The target, archaeal large ribosomal subunit protein uL13: MAVIDATNHVLGRLASIIAERAMEGEKIDIINAEKAIVIGKENSTVEKWMRRINLTRKGNPERGPKFPTRPDRILRNAIAGMLPKKTRYGKKTLKRVRVFIGVPERFANEKAETIRIALYNGKEDAMSLEELCKKLGAKW

The starting nanobody (VHH): QVQLQESGGGLVQAGGSLRLSCAASGSDFSIDLMGWYRQAPGKQREFVAISTEDGTNYAGSVKGRFTISRDNAKNTVYLQMNSLEPEDTAVYYCNVIADGWSYWGQGTQVTVSA

Residues are numbered sequentially along each chain, not by an antibody scheme. All structures and binding effects described here were computed, and none was measured.

The starting binder's CDR3 lay along target Lys111 to Thr114, its CDR2 met target Tyr120 to Lys123, and its CDR1 reached target Asn8 and Arg116. The framework added contacts with target Asp5, Thr7, Lys35 and Trp140. Each round edited the template, meaning the best binder so far.

## Round 1

L33N+D54K+N95I changed one residue in each CDR. Binder Leu33 had packed on target Asn8 and Asp54 on target Lys123, while Asn95 only grazed target Thr7 and Asn8.

Predicted binding was stronger, and this became the template. Asn33 hydrogen-bonded to target Asn8, Ile95 packed on target Thr7, and Lys54 lay against target Asn121 and Lys123. The binder's Trp101 also gained a backbone hydrogen bond to target Thr114. Pairing two amides and covering a threonine methyl plausibly helped, though no edit was isolated.

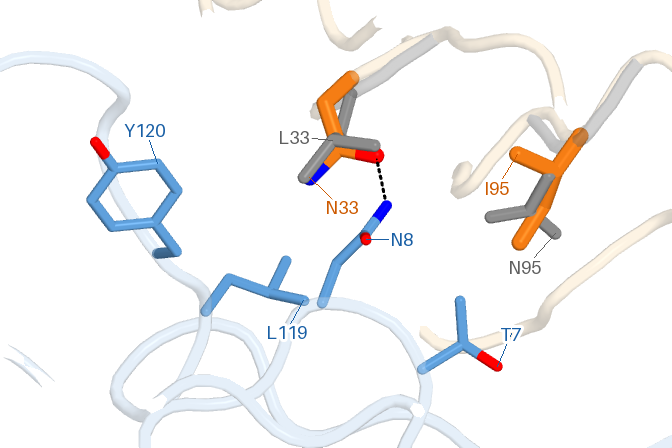
L33N and N95I near target Thr7 and Asn8, with old side chains gray, new ones orange and target residues blue. Each close-up shows one of several predicted models, with close polar atoms joined by dashes; only those that persist from model to model count as bonds in the text.

## Round 2

In D32N+G55S+I97P, binder Asp32 had formed a salt bridge with target Arg116, Gly55 had brushed target Asn121 and Gly122, and Ile97 had packed on target Thr114 and Leu119.

The variant's predicted binding was weaker, so the template stayed. The binder docked differently, with Ser55 hydrogen-bonded to target Lys135, Pro97 skimming target Met50 and residues 135 to 137, and Asn32 without a lasting partner. Losing both a charge pair and a hydrophobic contact may have released the original pose.

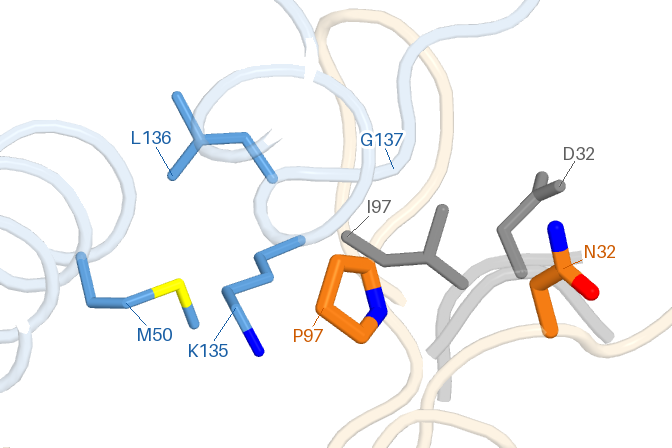
I97P and D32N with the binders superimposed, showing target Met50, Lys135 and Leu136.

## Round 3

D28N+F29L+W101F replaced binder Asp28 and Phe29, neither in steady contact, and Trp101, which lay on target Lys111, Ala112 and Glu113.

Binding was predicted to be stronger, and all three edits carried forward. Phe101 kept target Lys111, Glu113 and the backbone bond to Thr114, but lost Ala112. Asn28 and Leu29 stayed clear of the target, while binder Asn57 gained a hydrogen bond to the target's Glu124 backbone. These contacts do not clearly explain the gain.

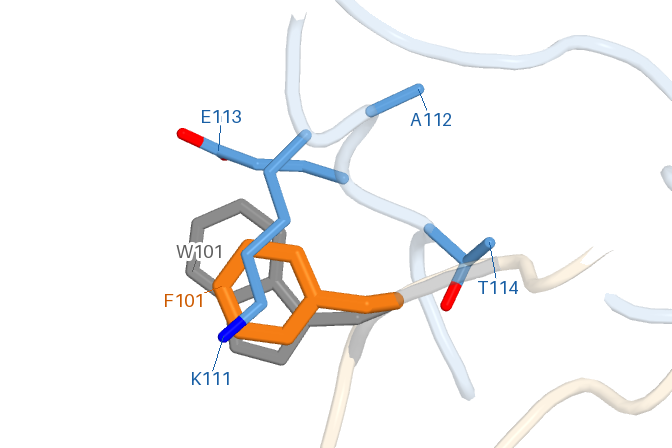
W101F beside target Lys111 to Thr114.

## Round 4

S30I+D32S+F101L involved binder Ser30, which had no regular partner, Asp32, paired with target Arg116, and Phe101, resting on target Lys111 and Glu113.

Predicted binding was far weaker, and the edits were dropped. No reliable pose emerged. Serine cannot form the salt bridge and leucine lacks a flat ring, so either loss could have contributed.

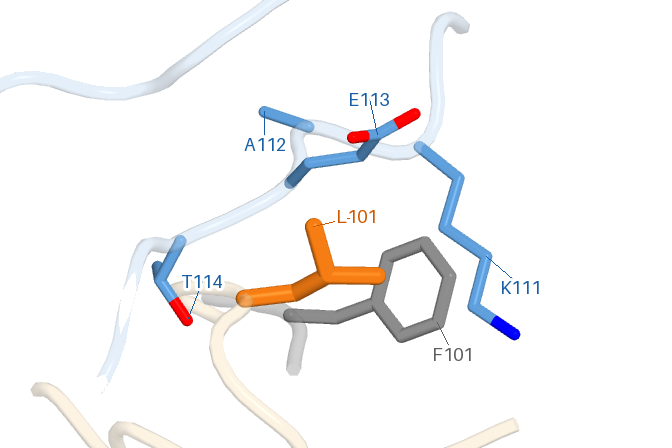
F101L overlaid on the template's pose, near target Lys111 and Glu113.

## Round 5

Before N33T+T56Y+I95R, binder Asn33 bonded to target Asn8, Thr56 grazed target Gly122, and Ile95 packed on target Thr7.

The template was kept, as predicted binding became much weaker. In a different pose, Arg95 formed salt bridges with target Glu24 and Glu26, close to the like-charged Arg21. Thr33 bonded to the target's Glu24 backbone, and Tyr56 found no steady contact. A long, charged arginine probably suited the spot beside target Thr7 poorly.

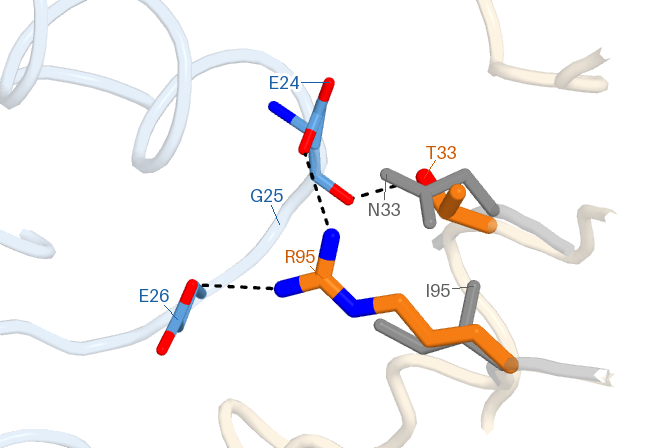
I95R and N33T with the binders superimposed, showing target Glu24 to Glu26.

## Round 6

N33S+T52S+I97V shortened three binder side chains. Asn33 had bonded to target Asn8, Thr52 to the target's Asn121 backbone, and Ile97 had covered target Thr114 and Leu119.

These conservative edits gave far weaker predicted binding and were discarded. The complex had no dependable pose. Trimming three contacts together may have left too little reach and packing.

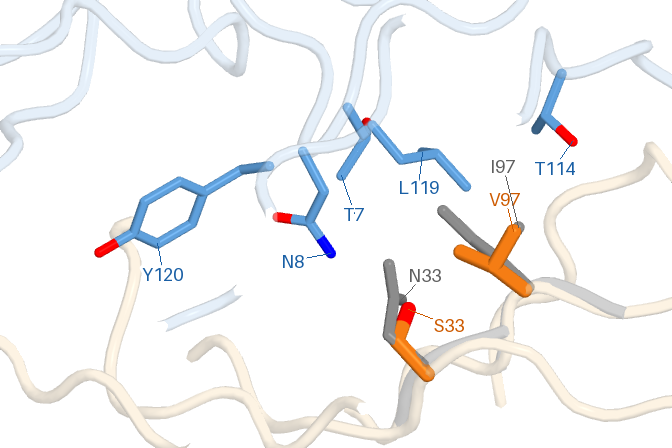
I97V and N33S overlaid on the template's pose, near target Asn8, Thr114 and Leu119.

## Round 7

G55D+N57L+I97A came next. Binder Gly55 had sat lightly against target Asn121 and Gly122, Asn57 had bonded to target Tyr120 and Glu124, and Ile97 had packed on target Thr114 and Leu119.

Predicted binding was much weaker, leaving the template unchanged. The pose shifted, and none of the new residues held a contact. The binder also lost its bonds from Asn33 to target Asn8 and from Gly100 to target Thr114. Alanine's small size or aspartate's added charge may have unseated the loops.

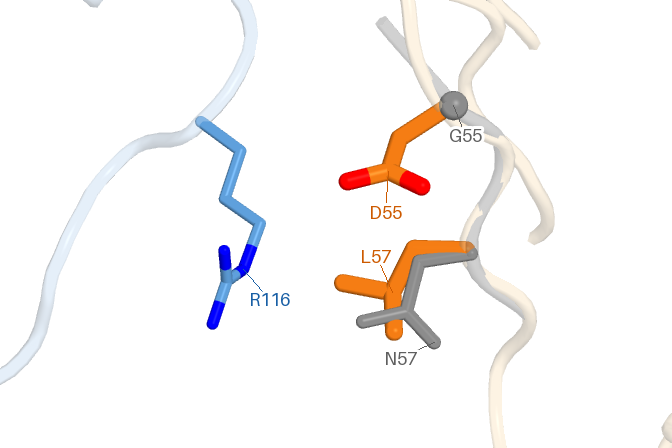
N57L and G55D with the binders superimposed, showing target Arg116.

## Round 8

S30T+N33E+K54R altered the binder's uncontacted Ser30, its Asn33, bonded to target Asn8, and its Lys54, packed on target Lys123.

The result was far weaker predicted binding, and nothing was retained. No pose could be assigned with confidence. A longer, charged side chain may have fitted badly beside target Asn8, although Arg54 could share the blame.

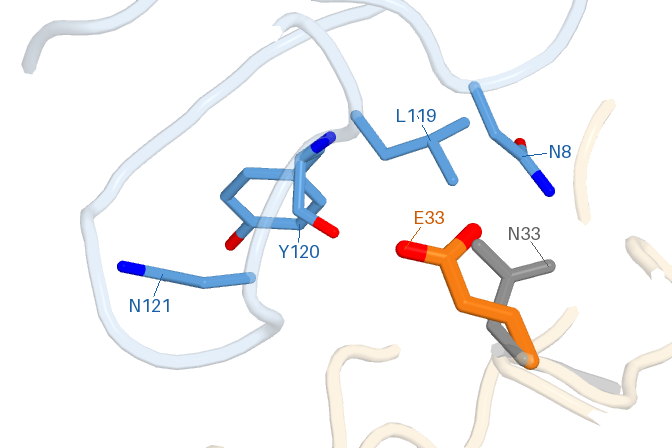
N33E overlaid on the template's pose, near target Asn8 and Leu119.

## Round 9

S30Q+D32R+F101I returned to binder Ser30, still without a partner, Asp32 at target Arg116, and Phe101 on target Lys111 and Glu113.

Predicted binding was far weaker than the template's, which stood. The pose was unresolved. Arg32 would face another positive charge in target Arg116, and as in round 4, the salt bridge and aromatic ring were lost together.

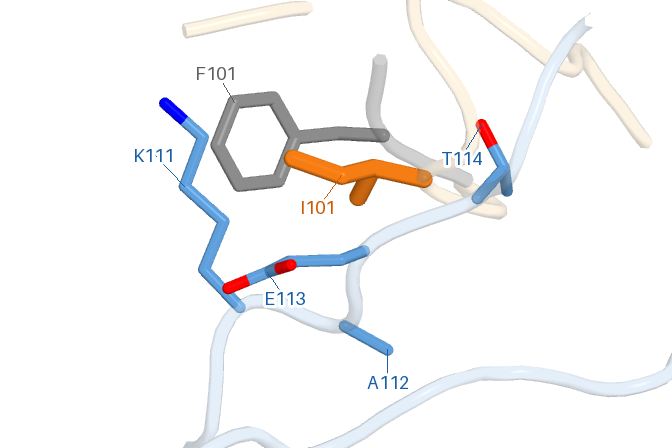
F101I overlaid on the template's pose, near target Lys111 and Glu113.

## Round 10

In S30T+N57L+F101W, binder Ser30 had been free of contacts, Asn57 had bonded to target Tyr120 and Glu124, and Phe101 had packed on target Lys111 and Glu113.

Stronger predicted binding made this the new template. Leu57 packed on target Ile37, Tyr120 and Ala126, Trp101 regained target Ala112, and Thr30 brushed target Arg116. Binder Ile50 moved from target Tyr120 to Ile37, Phe47 met target Ser128, and Glu46 came near the like-charged target Glu130.

Covering a hydrophobic patch may have outweighed Asn57's lost hydrogen bonds. N57L and S30T had appeared in rounds 7 and 8, so those losses probably depended on the accompanying edits.

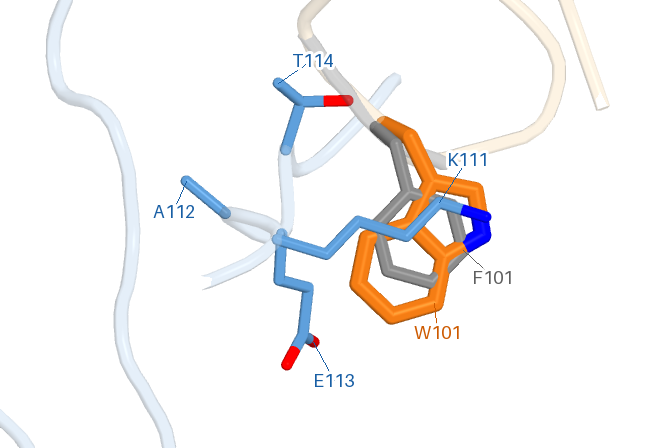
F101W beside target Lys111 to Thr114.

## Round 11

Ahead of T52I+G55S+S102F, binder Thr52 bonded to the target's Asn121 backbone and Gly55 lay lightly by it. Binder Ser102 bonded to target Asp5 and, backbone to backbone, to Ala112.

Binding was predicted to be far weaker, and the variant was set aside. It lacked a trustworthy pose. Two hydrogen-bonding hydroxyls were gone, and phenylalanine may have crowded target Asp5.

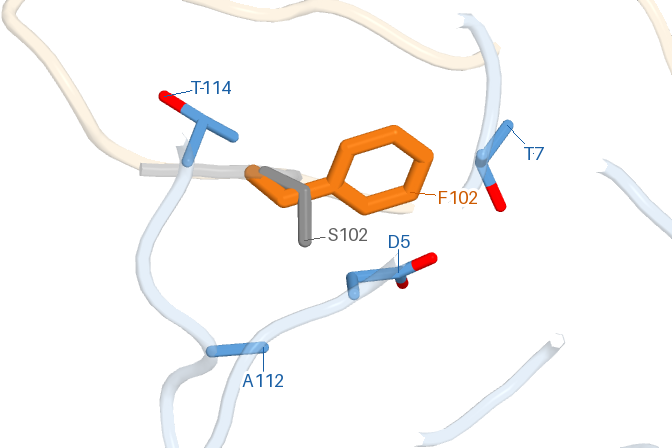
S102F near target Asp5, Thr7 and Ala112.

## Round 12

N33Q+K54E+W101D changed binder Asn33, bonded to target Asn8, Lys54, against the like-charged target Lys123, and Trp101, spread over target Lys111 to Glu113.

The template remained, since predicted binding was much weaker. Gln33 kept the bond to target Asn8 and added one to the target's Tyr120 backbone. Glu54 packed on target Lys123 without a salt bridge. Asp101 lost target Ala112 and Glu113, and neighbouring binder Ser102 lost its backbone bond to Ala112. Replacing the ring with an acid near target Glu113 likely loosened CDR3.

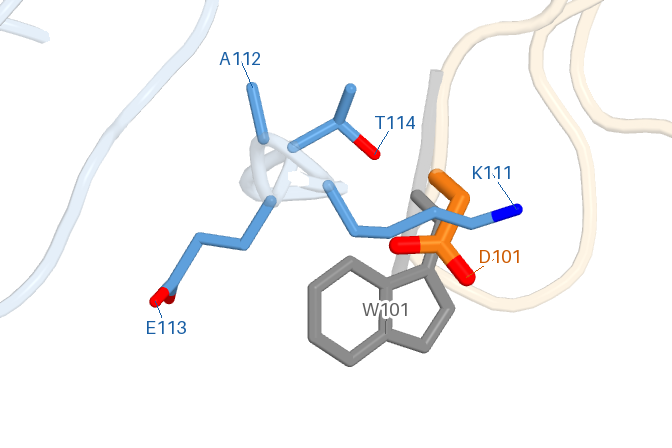
W101D beside target Lys111 to Thr114.

## Round 13

I50Y+T56Y+L57W placed three aromatics in CDR2. Binder Ile50 had packed on target Asn8 and Ile37, Thr56 had skimmed target Tyr120 and Gly122, and Leu57 had covered target Ile37, Tyr120 and Ala126.

Predicted binding became far weaker, so none was adopted. No convincing pose formed, perhaps because the patch had too little room for the rings.

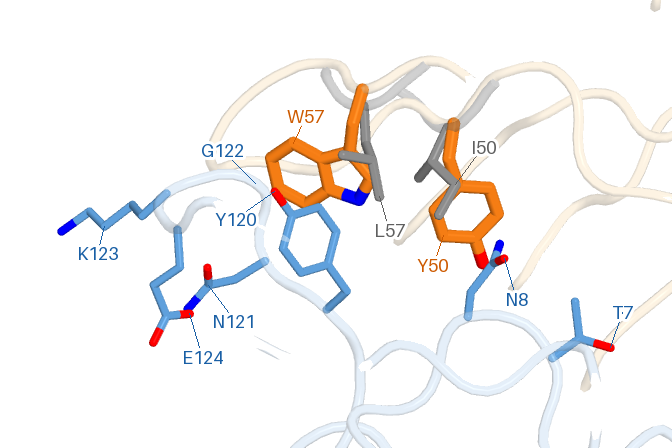
L57W and I50Y overlaid on the template's pose, near target Asn8 and Tyr120.

## Round 14

For K54S+G55I+D99M, binder Lys54 had packed on target Lys123, Gly55 had grazed target Asn121 and Gly122, and Asp99 had no steady partner.

Much weaker predicted binding left the template in place. Ser54 only brushed target Asn121, and Met99 made no lasting contact. Ile55 packed on target Gly122, which binder Thr52 no longer did. Lysine's packing may have been missed, or isoleucine may have strained a turn suited to glycine.

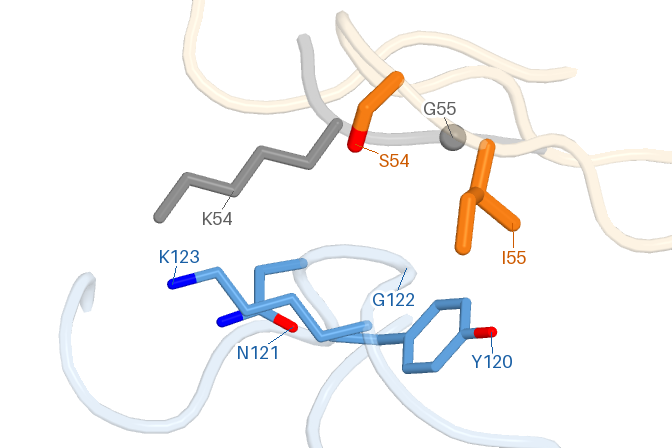
K54S and G55I beside target Tyr120 to Lys123.

## Round 15

D32E+N33Q+G55Y enlarged binder Asp32, paired with target Arg116, Asn33, bonded to target Asn8, and Gly55, beside target Asn121 and Gly122.

Predicted binding was far weaker, and the edits went no further. The binder settled elsewhere, with Glu32 bonded to target Thr69, Gln33 to the target's Leu136 backbone, and Tyr55 to target Asn43. Gln33 had fitted the original site in round 12, making glutamate's length or tyrosine's bulk the likelier cause.

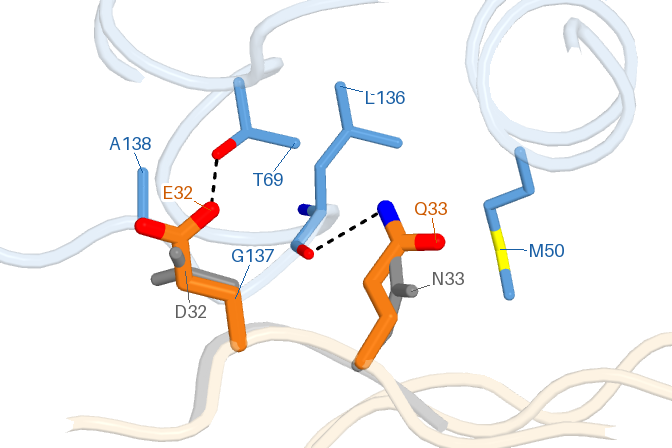
D32E and N33Q with the binders superimposed, showing target Thr69 and Leu136.

## Round 16

N33R+G55R+S102A replaced binder Asn33, bonded to target Asn8, Gly55, near target Asn121 and Gly122, and Ser102, bonded to target Asp5.

The template held, with the variant's predicted binding far weaker. No pose was credible. Alanine cannot supply serine's side-chain hydrogen bond, and two arginines may have been too bulky and positive near target Arg116 and Lys123.

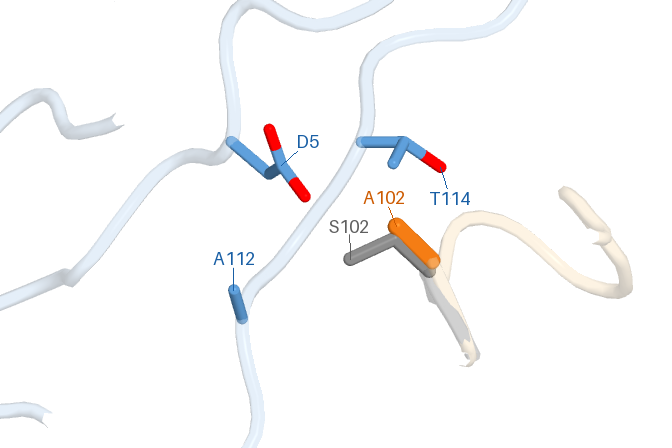
S102A overlaid on the template's pose, near target Asp5 and Ala112.

## What the predictions favor

The best design came from round 10 and carried D28N+F29L+S30T+L33N+D54K+N57L+N95I. Its interface was confidently modelled, and its predicted binding was far stronger than the starting nanobody's.

Final sequence: QVQLQESGGGLVQAGGSLRLSCAASGSNLTIDNMGWYRQAPGKQREFVAISTEKGTLYAGSVKGRFTISRDNAKNTVYLQMNSLEPEDTAVYYCIVIADGWSYWGQGTQVTVSA

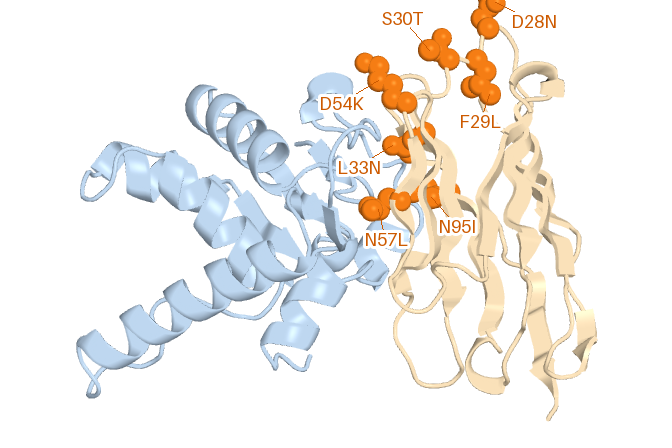
The final complex, with the target pale blue, the binder pale orange and side chains differing from the start as orange spheres.

Because edits always came in threes, preferences at single positions are inferences. In CDR3, the predictions favor an aromatic at 101, tryptophan or phenylalanine, over target Lys111 and Glu113. They also favor Ser102 bonded to target Asp5, backbone bonds to target Ala112 and Thr114, Ile95 on target Thr7, and Ile97 on target Thr114 and Leu119.

In CDR1, they favor Asp32 opposite target Arg116 and a compact amide, Asn33, at target Asn8. In CDR2, they favor aliphatic Ile50 and Leu57 around target Ile37, Thr52 at target Asn121, and Lys54 on target Lys123 despite the shared charge. The unedited framework residues Tyr37, Gln44, Arg45 and Trp104 supplied further contacts.

The binder changes to avoid are those that accompanied weaker predicted binding: replacing Asp32 or Gly55, shrinking Ile97, removing the ring at 101 or the hydroxyl at 102, charging position 33 or 95, and crowding CDR2 with aromatics.